The target is a phage protein of the N4 Gp49/phage Sf6 gene 66 family, from Gammaproteobacteria.

Target sequence: MTERVTQEHLESIITDKKFHRLTETLTICVLTLRNGFTVTGESACVSPATYNQEIGERIAFENAFNKLWQLEGYVLKNKLAGF

Starting nanobody, numbered sequentially along the chain: QVQLQESGGGLVQAGGSLRLSCAASERNYSIILVGWFRQGPGKEREFAAAIFSYLGDTYYADSVKGRFTISRDNDKNTVYLQMNSLKPDDTAVYYCAARANSVDDDIFSESEYDYWGQGTQVTVSS

Every structure and every effect on binding described here came from computer prediction, and none was measured.

The first mutant, Phe52→Gln in the nanobody's CDR2, ranked far lower than the starting design. The phenylalanine had rested against Arg58, Ile59 and Glu62 on a target helix, and with glutamine there was no longer a reliable bound structure. Arginine and glutamate are charged at their tips but have hydrocarbon stems, which together with an isoleucine can make a good bed for an aromatic ring. A flexible, polar amide probably covered that surface poorly.

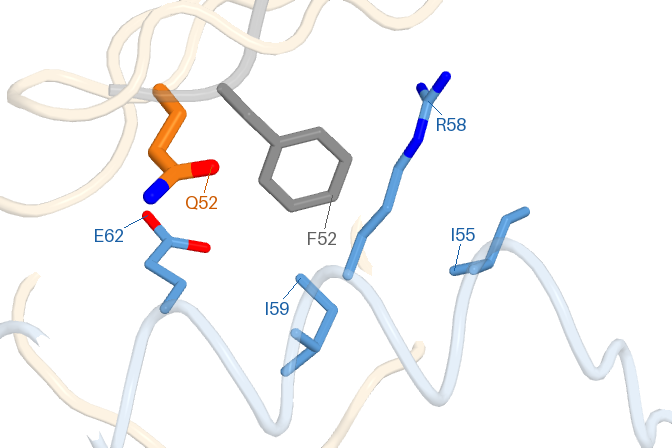
Phe52→Gln beside target Ile55, Arg58, Ile59 and Glu62, with the old side chain in gray, the new one in orange and target residues in blue. The close-ups each come from a single predicted structure, whose polar contacts are dashed; a bond that most other predictions lack is treated as absent in the text.

Tyr29→Arg + Val103→Phe + Asp104→Glu produced a predicted loss. In CDR1, Arg29 still lay against the target's Trp69 and added a backbone hydrogen bond to its Asn66. In CDR3, Phe103 kept the backbone pairing with target Ala44, but its packing shifted along the strand from Glu42 and Ser43 to Ser43 and Ala44. Glu104 only grazed the target, like the aspartate before it. The loss could not be assigned to any one of these mutations.

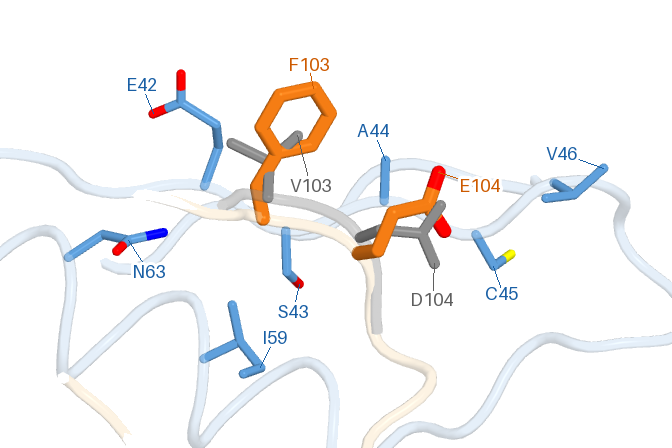
Val103→Phe and Asp104→Glu, with target residues Glu42 through Val46, Ile59 and Asn63.

With Phe52→Tyr, the predicted loss was large. The mutation added only a hydroxyl to the ring that had packed on target Arg58, Ile59 and Glu62, yet the nanobody could no longer be placed with confidence. Aromatic character alone was evidently not enough. The site may have had no room for the hydroxyl, or no partner to make up for the water it would shed on burial.

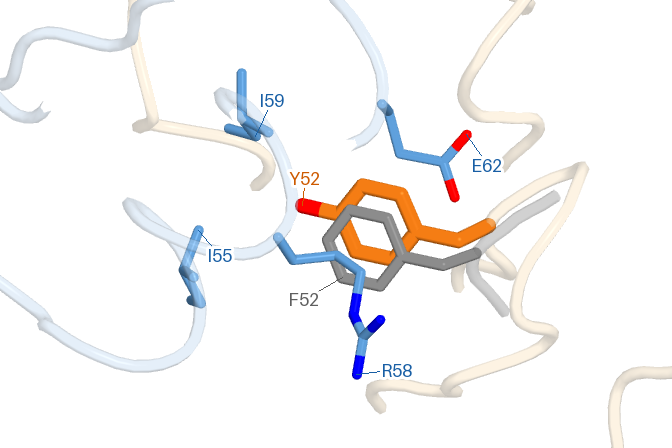
Phe52→Tyr, shown with target Ile55, Arg58, Ile59 and Glu62.

Tyr59→Ile, in CDR2, left the ranking about where it was. The tyrosine had hydrogen-bonded to the target's Glu54 and packed against both that residue and Ile55, whereas isoleucine made no lasting contact. Elsewhere, the nanobody's Asp105 lost a hydrogen bond, its Tyr54 gained one to target Asn66, and its Asp57 no longer sat close to the like charge of target Glu54. Either these shifts balanced out or the tyrosine had contributed little.

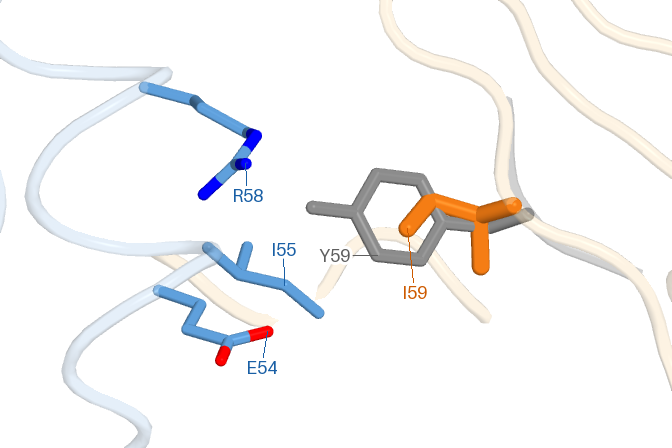
Tyr59→Ile near the target's Glu54, Ile55 and Arg58.

The triple mutant Tyr29→Met + Leu55→Phe + Val103→Tyr ranked far lower. It altered a contact in every CDR: Tyr29 had touched target Trp69, Leu55 had packed on target Arg58 and Phe61, and Val103 had lain along the target strand. The larger rings at nanobody positions 55 and 103 may have crowded the interface, but with no trustworthy structure to inspect, the cause stayed open.

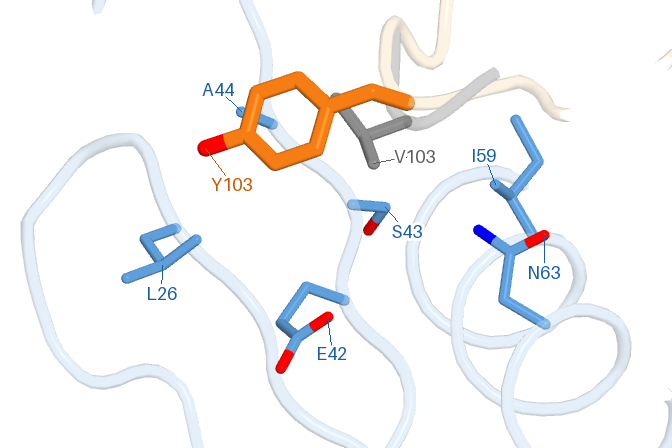
Val103→Tyr, with target Leu26, Glu42, Ser43, Ala44, Ile59 and Asn63.

Ile107→Ser in CDR3 brought a predicted loss, and the binding position became uncertain. The isoleucine had packed against the target's Ile55, as had the neighboring Phe108 of the nanobody. Serine is too short and polar to reproduce that hydrophobic contact, which suggested that covering target Ile55 helped hold the loop in place.

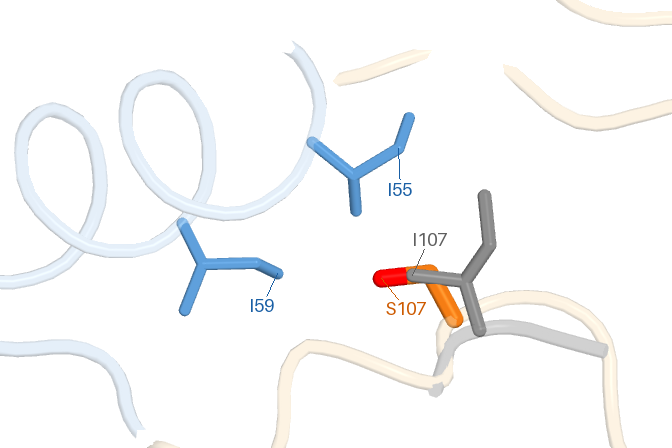
Ile107→Ser next to target Ile55 and Ile59.

Leu55→Val made essentially no difference to the ranking. The shorter side chain gave up the target's Phe61 but still reached Arg58, and its backbone hydrogen bond to target Glu62 survived. A bond made by the main chain can outlast a change of side chain, which may explain why this CDR2 position tolerated trimming.

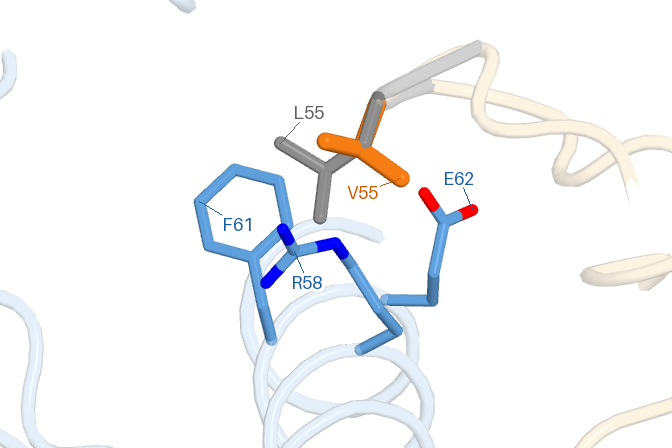
Leu55→Val against the target's Arg58, Phe61 and Glu62.

Next door, Tyr54→Trp also ranked about level with the starting design. The tyrosine had spread across target Glu62, Phe65, Asn66 and Trp69, with a hydrogen bond to Trp69. Tryptophan kept most of that packing and the backbone bond to Glu62, reached target Gln7, and hydrogen-bonded to Asn66 in place of Trp69. This broad, partly aromatic patch seemed to accept either ring, with no reward for the extra size.

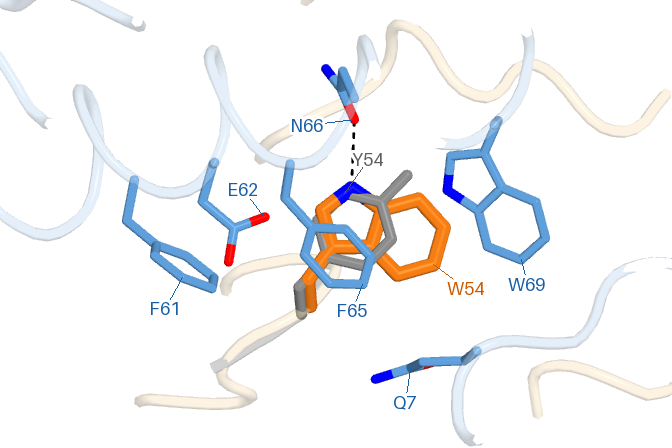
Tyr54→Trp among target Gln7, Phe61, Glu62, Phe65, Asn66 and Trp69.

Asp104→Trp ranked lower. Where the aspartate had only brushed the surface, tryptophan packed on target Cys45, Thr50, Asn52, Ile55 and Ile59, hydrogen-bonded to Ser43, and paired through its backbone with Ala44 and Val46. Meanwhile, the nanobody's Tyr59 lost its hold on target Glu54, and Val103 slipped off target Glu42. Fitting the large ring may have strained CDR3, although the contacts did not clearly explain the result. A richer set of contacts did not guarantee a better prediction.

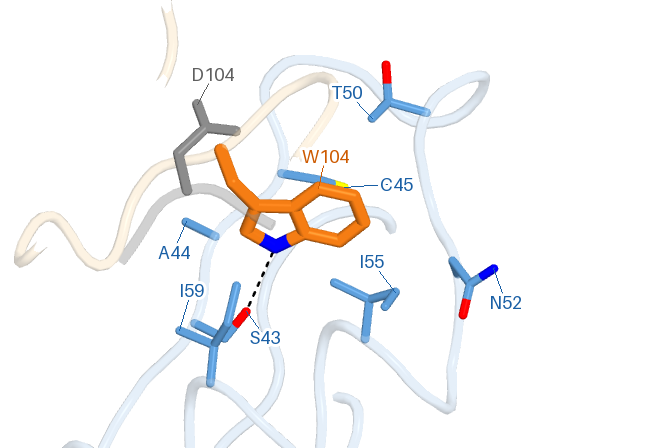
Asp104→Trp, with target Ser43, Ala44, Cys45, Thr50, Asn52, Ile55 and Ile59.

For Tyr29→Asp, the prediction was practically unchanged. Aspartate touched the target's Trp69 just as tyrosine had, despite being small and charged, so this CDR1 contact apparently did not require a large ring. The hydrogen bond from nanobody Tyr54 to target Asn66 appeared here too, but it had turned up in both neutral and lower-ranked mutants and was a poor guide to outcome.

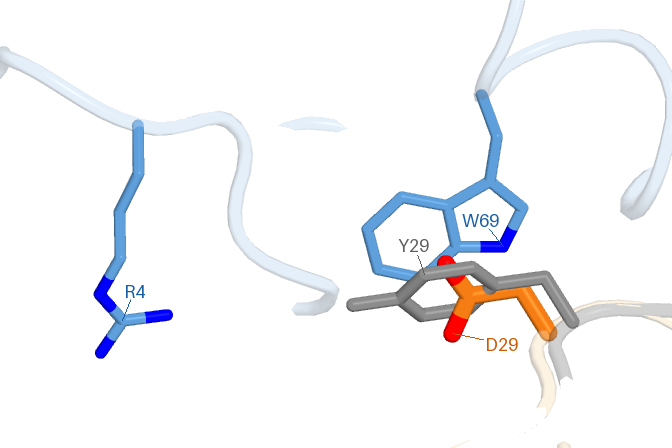
Tyr29→Asp near target Arg4 and Trp69.

A large predicted loss followed Phe52→Trp + Tyr54→Leu + Ser102→Gln, and no dependable complex emerged. The mutant enlarged the ring at target Arg58 and Ile59, removed the ring at target Phe65 and Trp69, and lengthened a CDR3 residue that had sat just beside target Ile59 and Asn63. The earlier mutants made nanobody position 52 a natural suspect, but this one could not separate the effects.

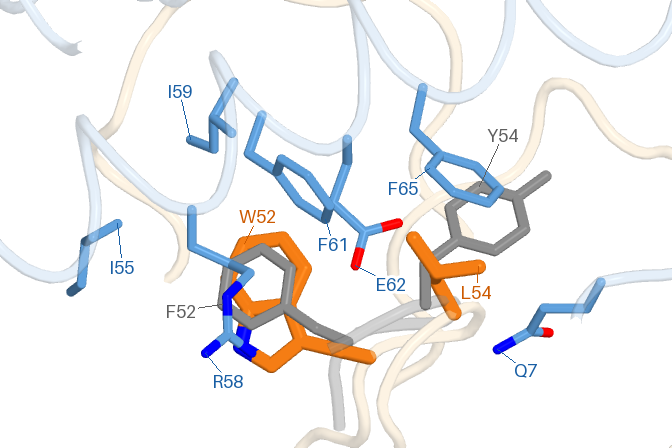
Phe52→Trp and Tyr54→Leu, with target Gln7, Ile55, Arg58, Ile59, Phe61, Glu62 and Phe65.

Tyr29→Leu + Asp57→Asn + Phe108→Ile ranked far lower as well, again without a settled binding position. Besides changing the contact with target Trp69, it removed the charge that Asp57 had used for a salt bridge to target Arg58, and the ring that Phe108 had laid on target Ile55. Either could have mattered, though neither was tested alone.

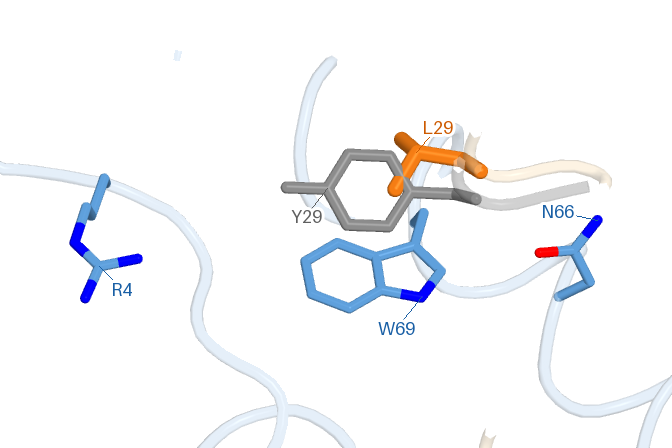
Tyr29→Leu, shown with the target's Arg4, Asn66 and Trp69.

Tyr29→His gave a predicted gain and became the best design so far. Histidine packed on the target's Trp69, as both tyrosine and aspartate had done. Its compact, polar ring may have suited that spot better than either, but the contacts themselves offered no explanation for the improvement.

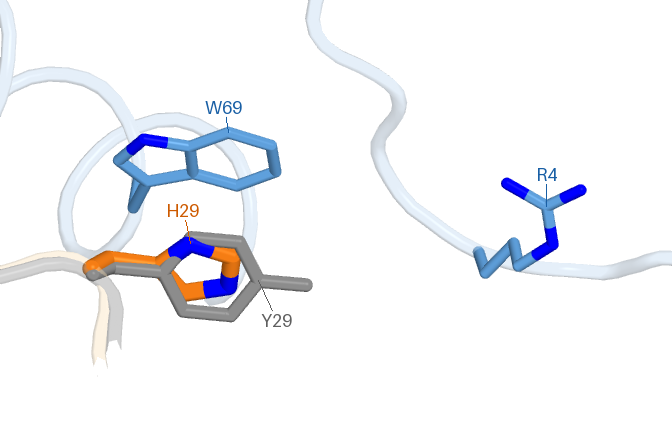
Tyr29→His beside target Arg4 and Trp69.

Built on the His29 design, Leu55→Ser + Tyr59→Leu + Asp105→Thr ranked higher still, and all three mutations were carried forward. Ser55 let go of target Arg58 but kept Phe61 and the backbone bond to Glu62, and its hydroxyl added a hydrogen bond to that same glutamate. Leu59 only skimmed target Ile55, where tyrosine had been packing on Ile55 and Arg58.

In CDR3, Thr105 preserved the backbone pairing with target Ala44 and packed on Ala44 and Ile59, giving up the aspartate's contacts with target Cys45, Asn52 and Ile55. The nanobody's Ser102 gained a backbone hydrogen bond to target Asn63, and its Asp57 was no longer close to target Glu54. A hydroxyl for the glutamate and an uncharged side chain beside the isoleucine both made chemical sense, but the gain belonged to the set as a whole.

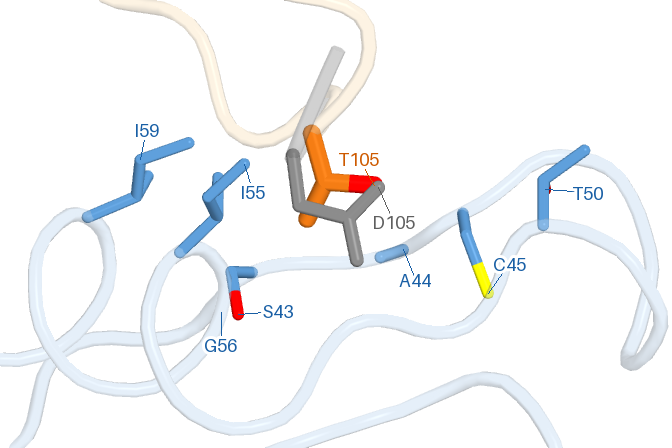
Asp105→Thr, with target Ser43, Ala44, Cys45, Thr50, Ile55, Gly56 and Ile59.

Phe52→Gly ranked far below this new best design. Removing the side chain took away the packing on target Arg58, Ile59 and Glu62, and left no credible bound structure. Glycine may also have loosened CDR2. Taken with the glutamine and tyrosine mutants, this pointed to a site that needed filling with a nonpolar group of just the right shape.

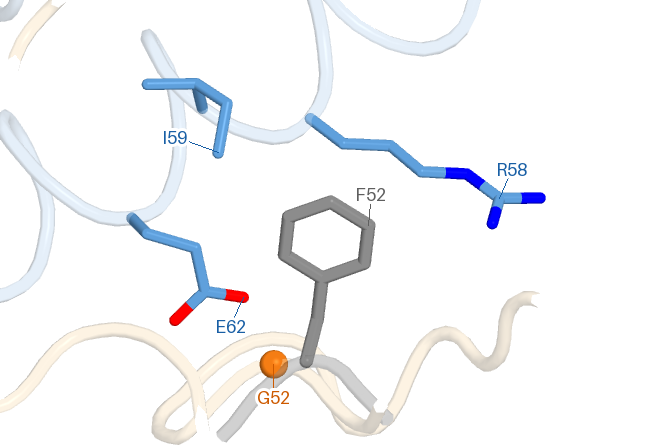
Phe52→Gly opposite target Arg58, Ile59 and Glu62.

Asn101→Val, in CDR3, produced a predicted gain and was kept in the best design so far. The asparagine had made no consistent contact, whereas valine packed against the target's Asn66, and the nanobody's His29 gained a backbone hydrogen bond to that same residue. Valine's short, branched side chain may have filled a gap and steadied the loops there. A polar target residue can still offer a useful surface for packing.

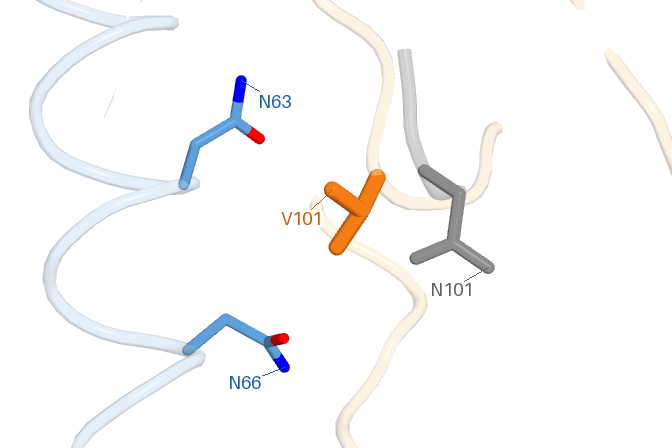
Asn101→Val near the target's Asn63 and Asn66.

Tyr54→Arg + Leu59→Tyr + Val101→Ser led to a predicted loss. Arg54 formed salt bridges with target Glu11 and Glu62, but it came close to the positive charge of target Arg58 and abandoned the tyrosine's contacts with Asn66 and Trp69. The target's Glu62 also lost its packing with nanobody Phe52 and its backbone bonds with positions 53 and 54. Tyr59 returned to target Ile55, and Ser101 exchanged packing on target Asn66 for a hydrogen bond. The disturbance around Glu62 was a plausible cause, though the mutations were not separated, and the new salt bridges did not make up for what was lost.

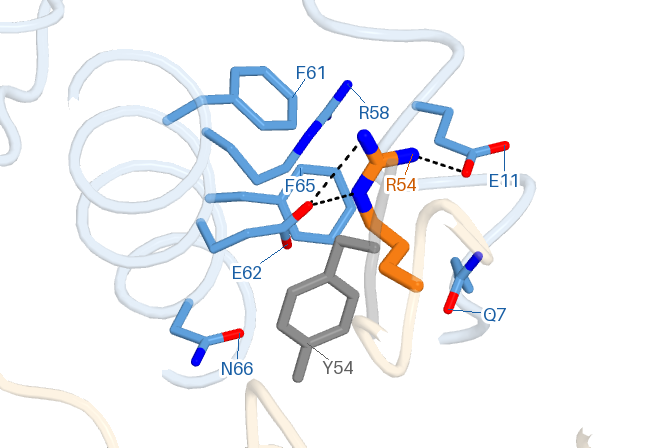
Tyr54→Arg among target Gln7, Glu11, Arg58, Phe61, Glu62, Phe65 and Asn66.

Ile32→Glu in CDR1 ranked far lower than the best design so far. Isoleucine had packed against the target's Glu62, while the new glutamate made only glancing contact with target Ile59, Glu62 and Asn63. It gave up a nonpolar contact and put a negative charge near another, probably an especially poor trade beside the residue that CDR2 gripped.

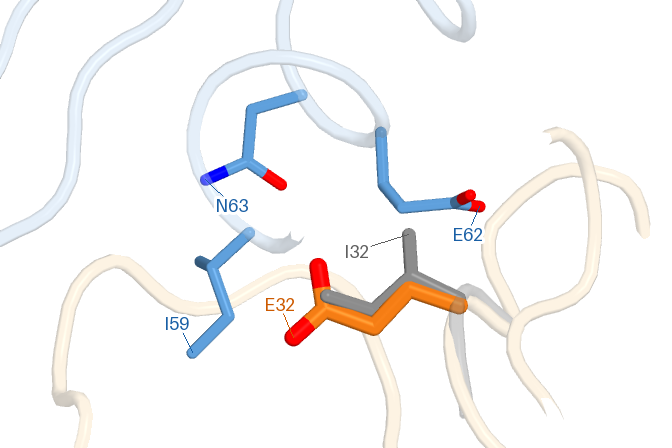
Ile32→Glu next to target Ile59, Glu62 and Asn63.

The best design overall carried Tyr29→His + Leu55→Ser + Tyr59→Leu + Asn101→Val + Asp105→Thr. It ranked far higher than the starting nanobody, and its interface was predicted with confidence.

Final sequence: QVQLQESGGGLVQAGGSLRLSCAASERNHSIILVGWFRQGPGKEREFAAAIFSYSGDTLYADSVKGRFTISRDNDKNTVYLQMNSLKPDDTAVYYCAARAVSVDTDIFSESEYDYWGQGTQVTVSS

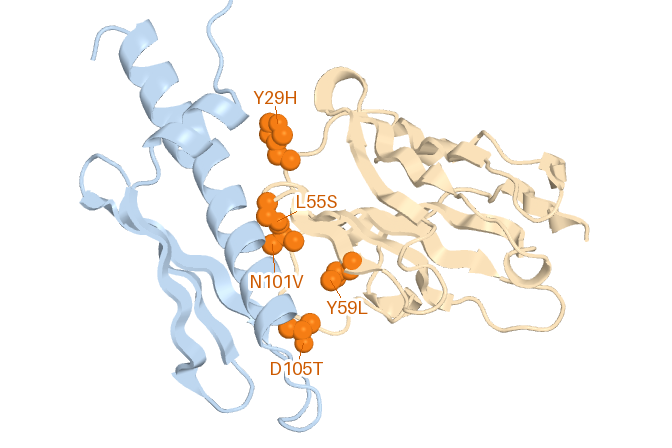
The whole final complex, with the target in pale blue, the nanobody in pale orange and the side chains that differ from the start as orange spheres.

Against this target, the predictions favor a binder built around the helix that carries Glu62. That glutamate took backbone hydrogen bonds from nanobody residues 53 to 55, along with a side-chain bond from Ser55. The packing around it called for phenylalanine at nanobody position 52, over target Arg58 and Ile59, and a nonpolar residue such as isoleucine at 32. A broad aromatic side chain at 54, tyrosine or tryptophan, suited target Phe65 and Trp69. Farther along the helix, the predictions favor histidine at 29 against target Trp69 and valine at 101 against target Asn66.

In the best design, CDR3 also paired its backbone with target Ala44 through the compact Val103 and Thr105, and covered target Ile55 with the hydrophobic Ile107 and Phe108. The salt bridge from Asp57 to target Arg58 persisted, though its worth was never isolated, while nanobody position 59 could give up its contacts at little predicted cost. The predictions argue against replacing Phe52, even with tyrosine, and against an acid at 32, a small polar residue at 107 or a bulky ring at 104. They favor preserving the close fit around target Glu62 over collecting new contacts at its expense.